User: What is the target, and how does the starting design sit on it?

Advisor: The target is a DUF2958 domain-containing protein, possibly just one domain of it, and the binder is a 93-residue minibinder.

Target sequence: MIEIQRERRGYDFVPTEATEWAKLYSTENVKAGEKLLVAHYFIGGMDWYVAEIDVEASLAFGYAMLRQGGDEWGYFSLDELEKIAVHPIAVVERDLYWTPKPAREVLPPEAWDWGE

Starting binder: GKEEFVEKLIEVVIALLEGNLFEAQELFEEVVEEIKKKFSKEEAKEIAEDFREEAKKNKKIQELLEKYGKGSRKMYQKVVEQMFAEILEEFSQ

Here is the predicted structure of the unmutated complex.
């Protein structure tokens, strides 16, 4: 993917350790609440939690908290996330203090039973 | 007065932290344009400095940052400094 805000962030939007994260479709047999959330992206009050990734496609599967009824599991493009901004004062950031943890430790109960 | 604009800049941050990105964008553009129209360079600097100081103390901002964790605090610091810089850029360059 092509980063346009790399200099502003001062870190890689998709880190090199992403090659070790679960690949797309690899956690199908894991209950939603038990899926490991390996990354957290945010801008203000909006959040995207990553459970699975295709690094080459810049495509993630995870839980998006867009608020106002927009909270759900789904696919999202990290290339598109990288370009979201409140111009010029804020961009989507990767949570650099994030440690991988099960979805049920972070997400609300309605997210734990998704898909099954 | 200048205080009104400090309050509007605070509202931008609050809208952002509440996830109202469109509102934050529109309000910021309007506030900066109005500051440019109404105030001298020195007055705009005072507004930006007062905004930075007031944002640090604002109870609603503190409440929202507590709710959203450490990552939001780091982003918030970048946002406030960028807003400060944008106000000054209108008059300096």
């Amino acid at each position: 993917m092509i980063e346009i805000q790399r200099e502003r962030r001062g870190y890689d939007f998709v880190p090199t350790e992403a090659t070790e994260w679960a690949k797309l479709y690899s956690t199908e047999n894991v209950k939603a609440g038990e899926k490991l959330l390996v990354a957290h992206y945010f801008i203000g009050g909006m959040d995207w939690y990553v459970a699975e990734i295709d690094v080459e496609a810049s495509l993630a599967f995870g839980y998006a908290m867009l608020r106002q009824g927009g909270d759900e599991w789904g696919y999202f493009s990290l290339d598109e996330l990288e370009k979201i901004a409140v111009h010029p004062i804020a961009v989507v950031e990767r949570d650099l203090y994030w440690t991988p943890k099960p979805a049920r430790e972070v997400l609300p109960p309605e997210a734990w039973d998704w898909g099954e | 007065g200048k205080e009104e604009f400090v309050e509007k800049l605070i509202e931008v941050v609050i809208a952002l932290l509440e996830g109202n990105l469109f509102e934050a964008q529109e309000l910021f553009e309007e506030v900066v344009e109005e500051i440019k129209k109404k105030f001298s360079k020195e007055e705009a600097k005072e507004i930006a400095e007062d905004f930075r100081e007031e944002a640090k103390k604002n109870k609603k901002i503190q409440e929202l940052l507590e709710k959203y964790g450490k990552g939001s605090r780091k982003m918030y610091q970048k946002v406030v400094e960028q807003m400060f810089a944008e106000i000054l850029e209108e008059f300096s360059q």

All structures and outcomes here come from computation, with no affinity measured.

The binder's Leu16, Leu21, Phe28, Val79 and Met83 cover a largely nonpolar surface around the target's Ile43 to Met46 and Val86 to Ala90. Binder Leu16 and Leu17 make backbone hydrogen bonds with target Gly45, Asn20 bonds to target Gln68, and Lys78 forms a salt bridge with target Glu93. Each round mutates the template, meaning the best binder so far.

User: Would one expect Gln25Leu with Val79Leu to bind less well than the template?

Advisor: Yes, much weaker binding is predicted, with no reliable pose. Leucine cannot make Gln25's hydrogen bond to the target's His87 backbone, and it reshapes position 79 against target Ile89 and Ala90. Either could be responsible.

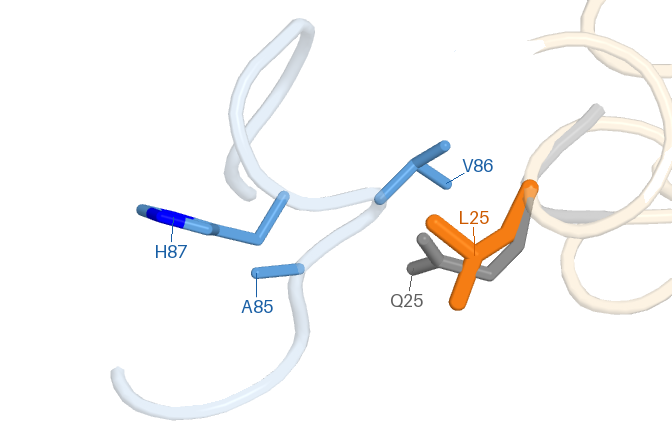
Gln25Leu near target Val86 and His87, with the old side chain gray, the new one orange and target residues blue. Here and below, any dashes link polar atoms that lie close in one sampled model; the description keeps to bonds found in a majority of the models.

User: Is binding diminished by Val12Ile with Leu21Ser?

Advisor: Yes, in the prediction. Position 12 grazes target Ile89 either way. Leu21 rests against target Ile43, Met46 and Val86, whereas small, polar serine hardly reaches the patch, probably leaving it poorly covered.

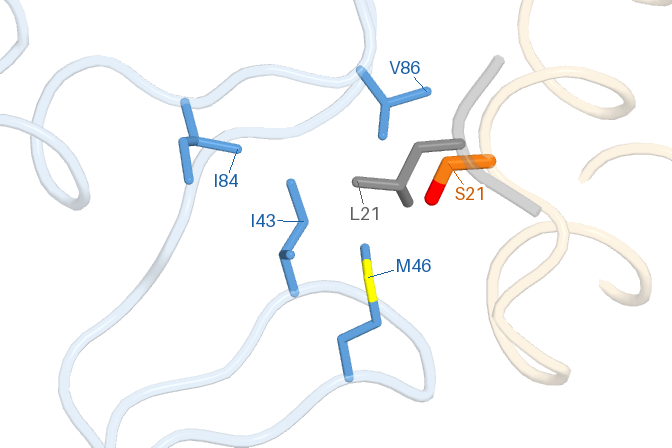
Leu21Ser beside target Ile43, Met46 and Val86.

User: True or false: Leu17Met with Gln25Met would boost affinity.

Advisor: False; predicted affinity falls. Met17 keeps the backbone bond to target Gly45. Met25 only brushes target Val86 and His87 and loses the hydrogen bond, suggesting that similar length cannot replace glutamine's amide.

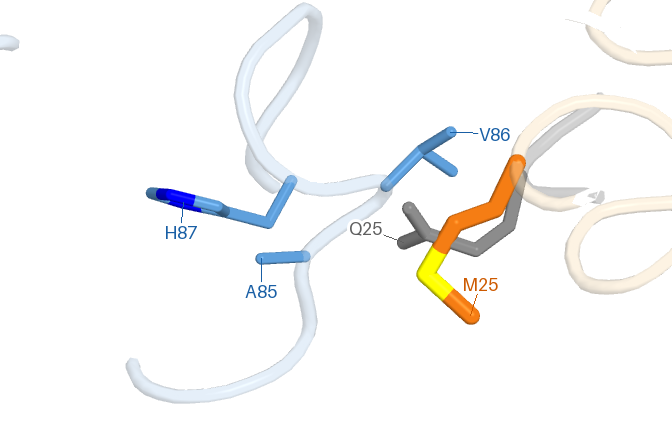
Gln25Met beside target Val86 and His87.

User: Would Leu21Phe with Phe28Trp make a stronger or weaker binder?

Advisor: Weaker, as modelled. Both larger side chains keep their partners, and binder Ser72 gains a bond to target Gly44. However, Leu16's bond to target Gly45 and Asn20's to target Gln68 disappear, so the bulk may shift the binder.

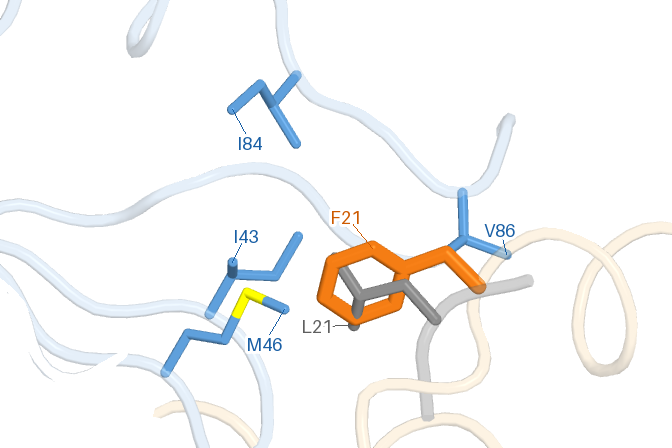
Leu21Phe beside target Ile43, Met46 and Val86.

User: Should Ala24Tyr with Gln25Asn bind less well?

Advisor: Yes, far weaker binding is predicted, and the pose is uncertain. Tyrosine may crowd target Val86, which Ala24 just skims, while asparagine may be too short to reach the target's His87 backbone.

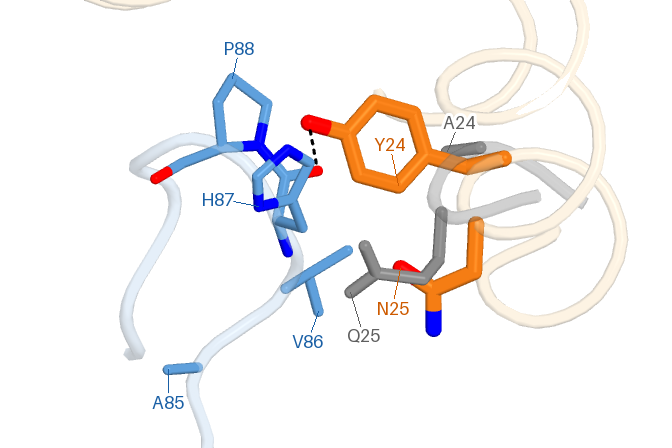
Gln25Asn and Ala24Tyr near target Val86, His87 and Pro88.

User: Does binding suffer with Gln25Ile and Met83Ala?

Advisor: Yes, predicted binding drops sharply, and no dependable pose emerges. Isoleucine cannot hydrogen-bond through its side chain to target His87, and alanine removes most of the side chain that lies against target Ile89.

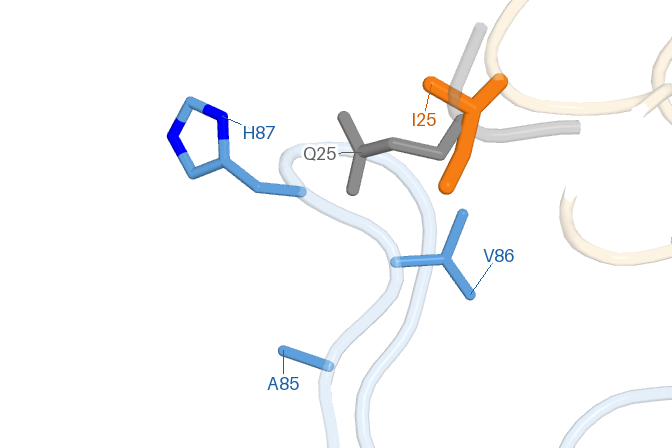
Gln25Ile near target Val86 and His87.

User: True or false: Met75Leu with Glu86Ile would raise affinity.

Advisor: False; computed affinity goes down. Position 75 keeps target Phe42 and trades Glu93 for Ile43 and Gly44, while Ile86 still meets target Pro88. Binder Gln25 loses its packing with target Val86 and His87, which may outweigh the new contacts.

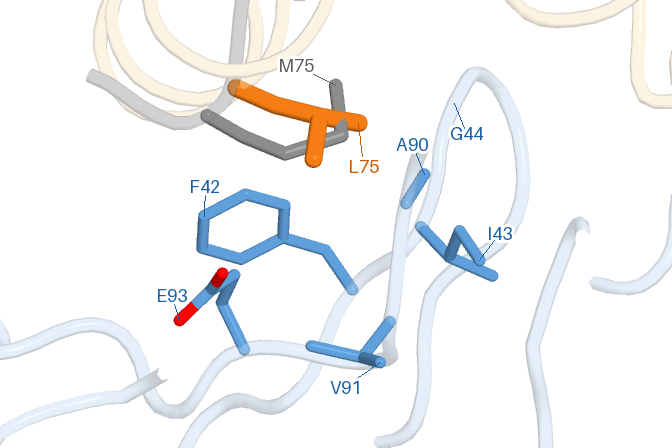
Met75Leu among target Phe42, Ile43, Gly44 and Glu93.

User: Stronger or weaker with Leu16Glu and Glu86Ala?

Advisor: Much weaker by prediction, without a credible pose. Leu16 nestles among target Gly44, Val86 and Ala90, where burying a charge would probably be costly. Alanine also shortens the side chain touching target Pro88.

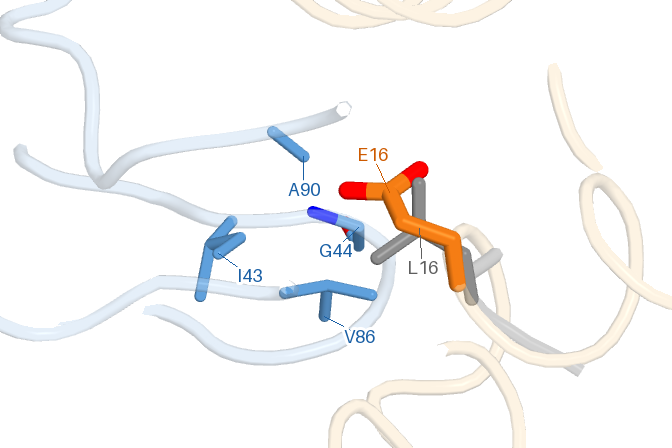
Leu16Glu, overlaid on the earlier design's pose, near target Gly44, Val86 and Ala90.

User: Would one expect poorer binding from Glu18Met with Leu21Gln?

Advisor: Yes, weaker binding is predicted. Position 18 stays peripheral. Gln21 retains target Met46 and Val86 but loses Ile43, and Leu17's bond to target Gly45 goes. Binder Lys74 gains a salt bridge with target Asp95, apparently too little compensation.

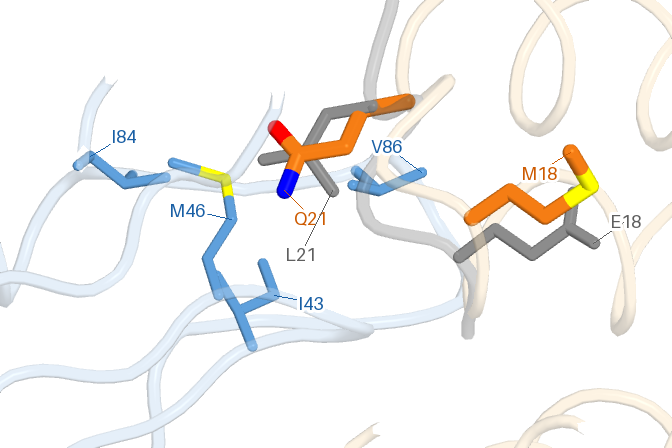
Leu21Gln, from the variant with Glu18Met, beside target Ile43, Met46 and Val86.

User: Is binding reduced by Leu17Val with Val79Ile?

Advisor: Yes, it is predicted to fall. Val17 preserves the backbone bond to target Gly45, but Ile79, though larger, makes only glancing contact with target Ile89 and Ala90. Binder Leu16 also shifts from target Gly44 and Ala90 toward Ile89, suggesting a disturbed fit.

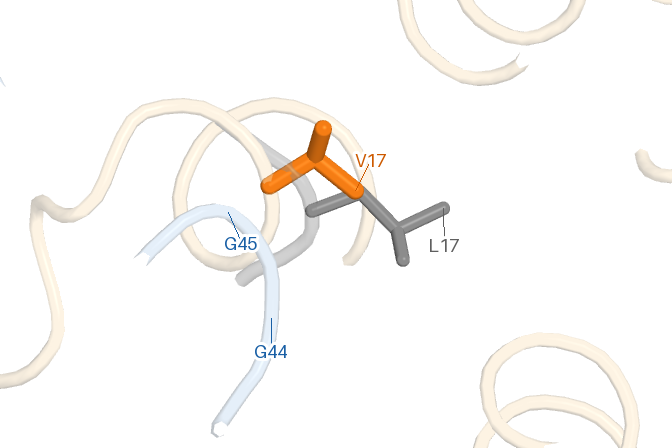
Leu17Val beside target Gly44 and Gly45.

User: True or false: Ser72Val with Ser92Ala would boost affinity.

Advisor: True; predicted affinity rises greatly, and this becomes the template. Ser72 only skims target Phe42, whereas valine sets a nonpolar surface against the ring. Binder Lys70 and Lys74 also settle against target Tyr97, though some contacts elsewhere lapse. Position 92 has no lasting target contact, so valine is the likelier cause, but it is not tested alone.

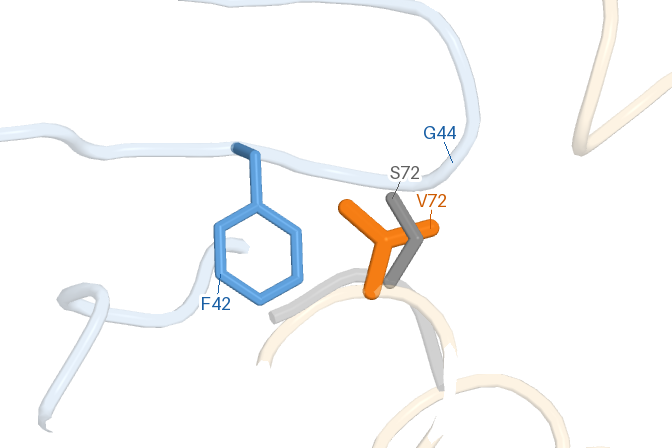
Ser72Val beside target Phe42 and Gly44.

User: Would you call Gly71Glu with Lys74Tyr stronger or weaker?

Advisor: Far weaker, as computed. Unlike glycine, Glu71 presses against target His40, Phe42 and Asp95, and its negative charge probably repels the aspartate. Tyr74 also gives up lysine's contact with target Tyr97.

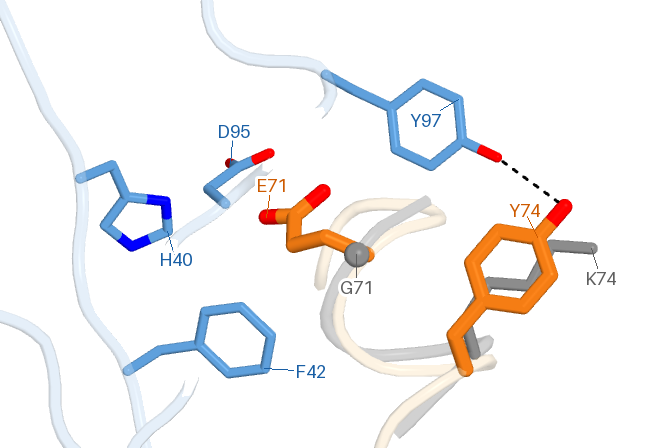
Gly71Glu and Lys74Tyr near target His40, Phe42, Asp95 and Tyr97.

User: Should Leu16Met with Met83Pro bind less well than the template?

Advisor: Yes, much weaker binding is expected, with no trustworthy pose. Methionine changes the shape fitted against target Ile43, Gly44 and Ala90. Proline replaces a side chain touching target Ile89 and may distort the binder's helix.

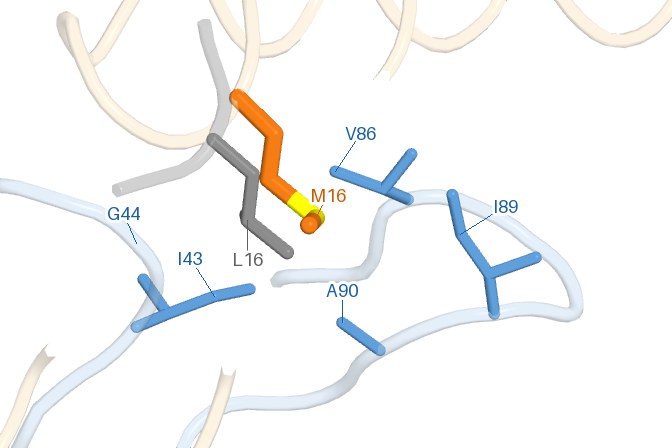
Leu16Met near target Ile43, Gly44 and Ala90.

User: Is binding diminished by Asn20Arg with Gly71Pro?

Advisor: Yes, according to the prediction. Arg20 loses asparagine's hydrogen bond to target Gln68. Pro71 adds contact with target Phe42, Asp95 and Tyr97, but filling that space may bring little benefit or strain the helix.

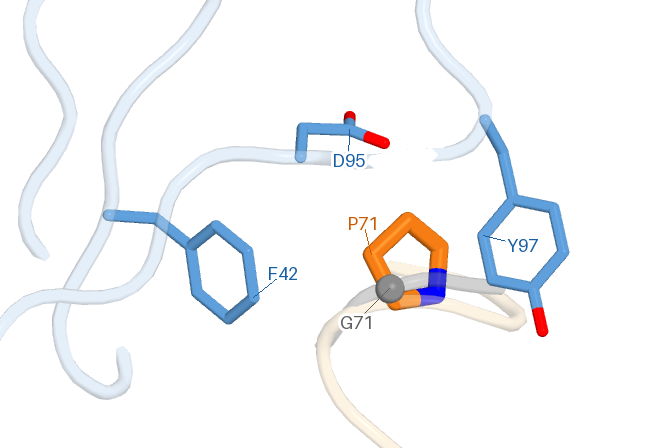
Gly71Pro beside target Phe42, Asp95 and Tyr97.

User: True or false: Gly71Asp with Glu86Asp would improve affinity.

Advisor: False; modelled affinity falls steeply. Asp86 still touches target Pro88, but Asp71 puts a negative charge beside target Asp95, again suggesting repulsion. Asn20's bond to target Gln68 and Lys74's contact with target Tyr97 are lost too.

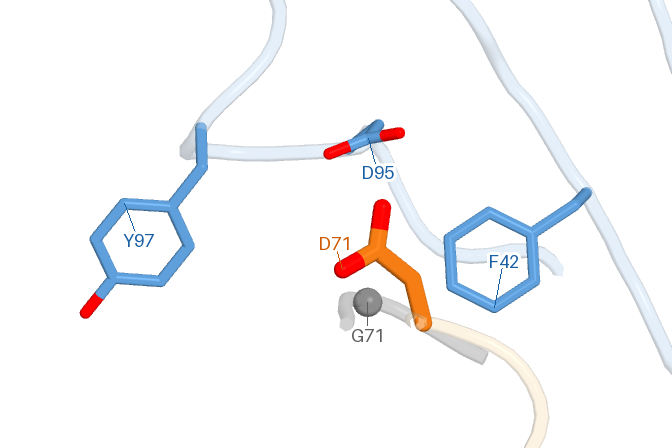
Gly71Asp beside target Phe42, Asp95 and Tyr97.

User: Stronger or weaker with Gly19Ser and Gln25Arg?

Advisor: Much weaker, the prediction says. Ser19 gains bonds to the backbone of target Gly45 and Met46, but binder Leu16, Leu17 and Asn20 lose their hydrogen bonds to the target. Arg25 also drops the bond to target His87. The new bonds seem a poor exchange.

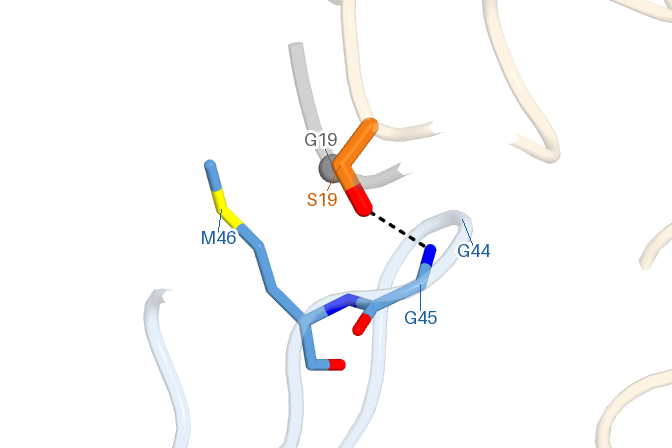
Gly19Ser beside target Gly44, Gly45 and Met46.

User: Would one expect Glu11Gln with Met75Gly to bind less well?

Advisor: No; better binding is expected, and this becomes the template. Position 11 stays off the interface, and Gly75 gives up most of methionine's contact with target Phe42. Binder Tyr68 gains a hydrogen bond to target Asp47, while Leu16 trades target Ala90 for Val86, and Leu17 trades its bond to target Gly45 for contact with Gly44. Removing bulk may let the binder resettle, though neither mutation is isolated.

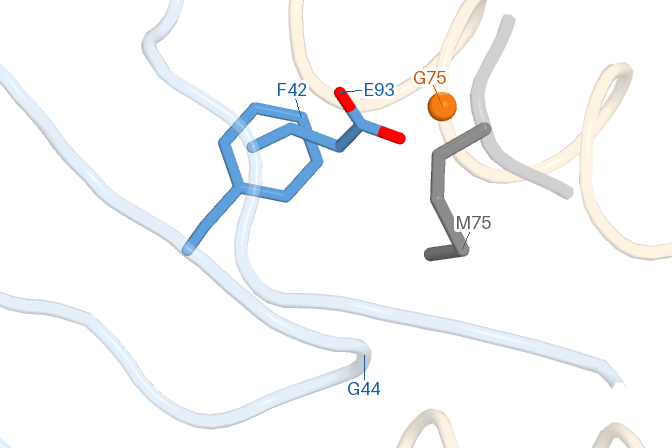
Met75Gly near target Phe42, Gly44 and Glu93.

User: Does binding decline with Leu16Ile and Lys74Arg?

Advisor: Yes, a decline is predicted. Ile16 keeps its backbone bond but exchanges target Gly44 for Ile89, which binder Val79 stops contacting. Arg74 only grazes target Tyr97. Even these conservative swaps seem to loosen the fit.

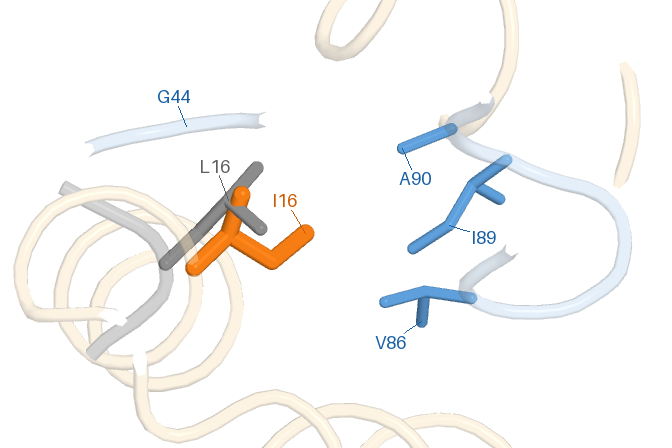
Leu16Ile among target Gly44, Val86, Ile89 and Ala90.

User: True or false: Asn20Gln with Met83Tyr would boost affinity.

Advisor: False; predicted affinity is far lower. The longer Gln20 loses the bond to target Gln68. Tyr83 leaves target Ile89 and bonds to the backbone of target Arg8, while binder Tyr68 loses target Asp47, suggesting a displaced binder.

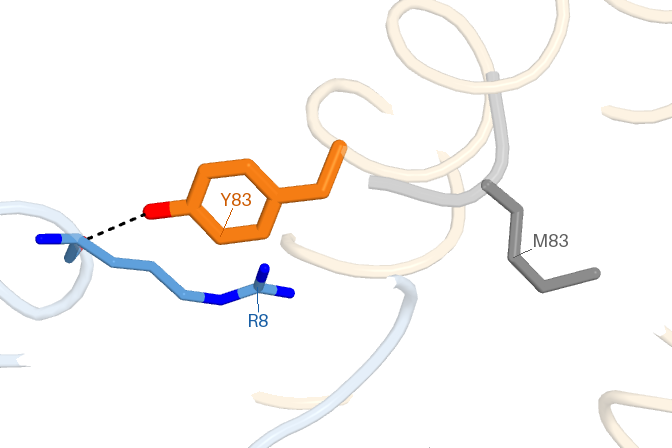
Met83Tyr near target Arg8, with the old binder overlaid on the new pose.

User: Which design is best overall?

Advisor: The one carrying Glu11Gln, Ser72Val, Met75Gly and Ser92Ala. It is predicted to bind far better than the start, with a confidently modelled interface.

Final binder: GKEEFVEKLIQVVIALLEGNLFEAQELFEEVVEEIKKKFSKEEAKEIAEDFREEAKKNKKIQELLEKYGKGVRKGYQKVVEQMFAEILEEFAQ

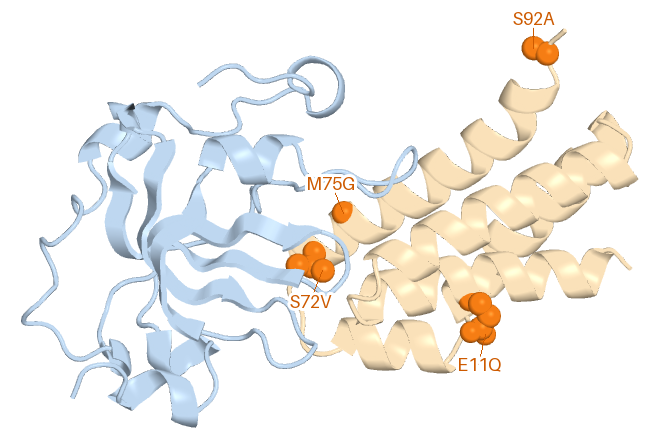
The whole final complex, with the target pale blue, the binder pale orange and side chains that differ from the start as orange spheres.

User: What does this target want from a binder?

Advisor: The mutations come in pairs, so individual preferences are inferences. The predictions favor closely fitted nonpolar side chains: binder Leu16 and Leu21 around target Gly44, Met46 and Val86, and Phe28, Val79 and Met83 over target Pro88 and Ile89. Beside target Phe42, they favor valine at binder position 72 and glycine at 71 and 75, with Lys70 and Lys74 against target Tyr97.

The favored polar links are binder Gln25 to the target's His87 backbone, Asn20 to target Gln68, Tyr68 to target Asp47, Lys78 to target Glu93, and Leu16's backbone to target Gly45.

The predictions discourage negative charge at binder positions 16 and 71, polar or bulkier side chains at 21, and replacing Leu16, Asn20, Gln25 or Met83, even with something similar. They also disfavor new contacts that cost both Leu16's hydrogen bond to target Gly45 and Asn20's to target Gln68.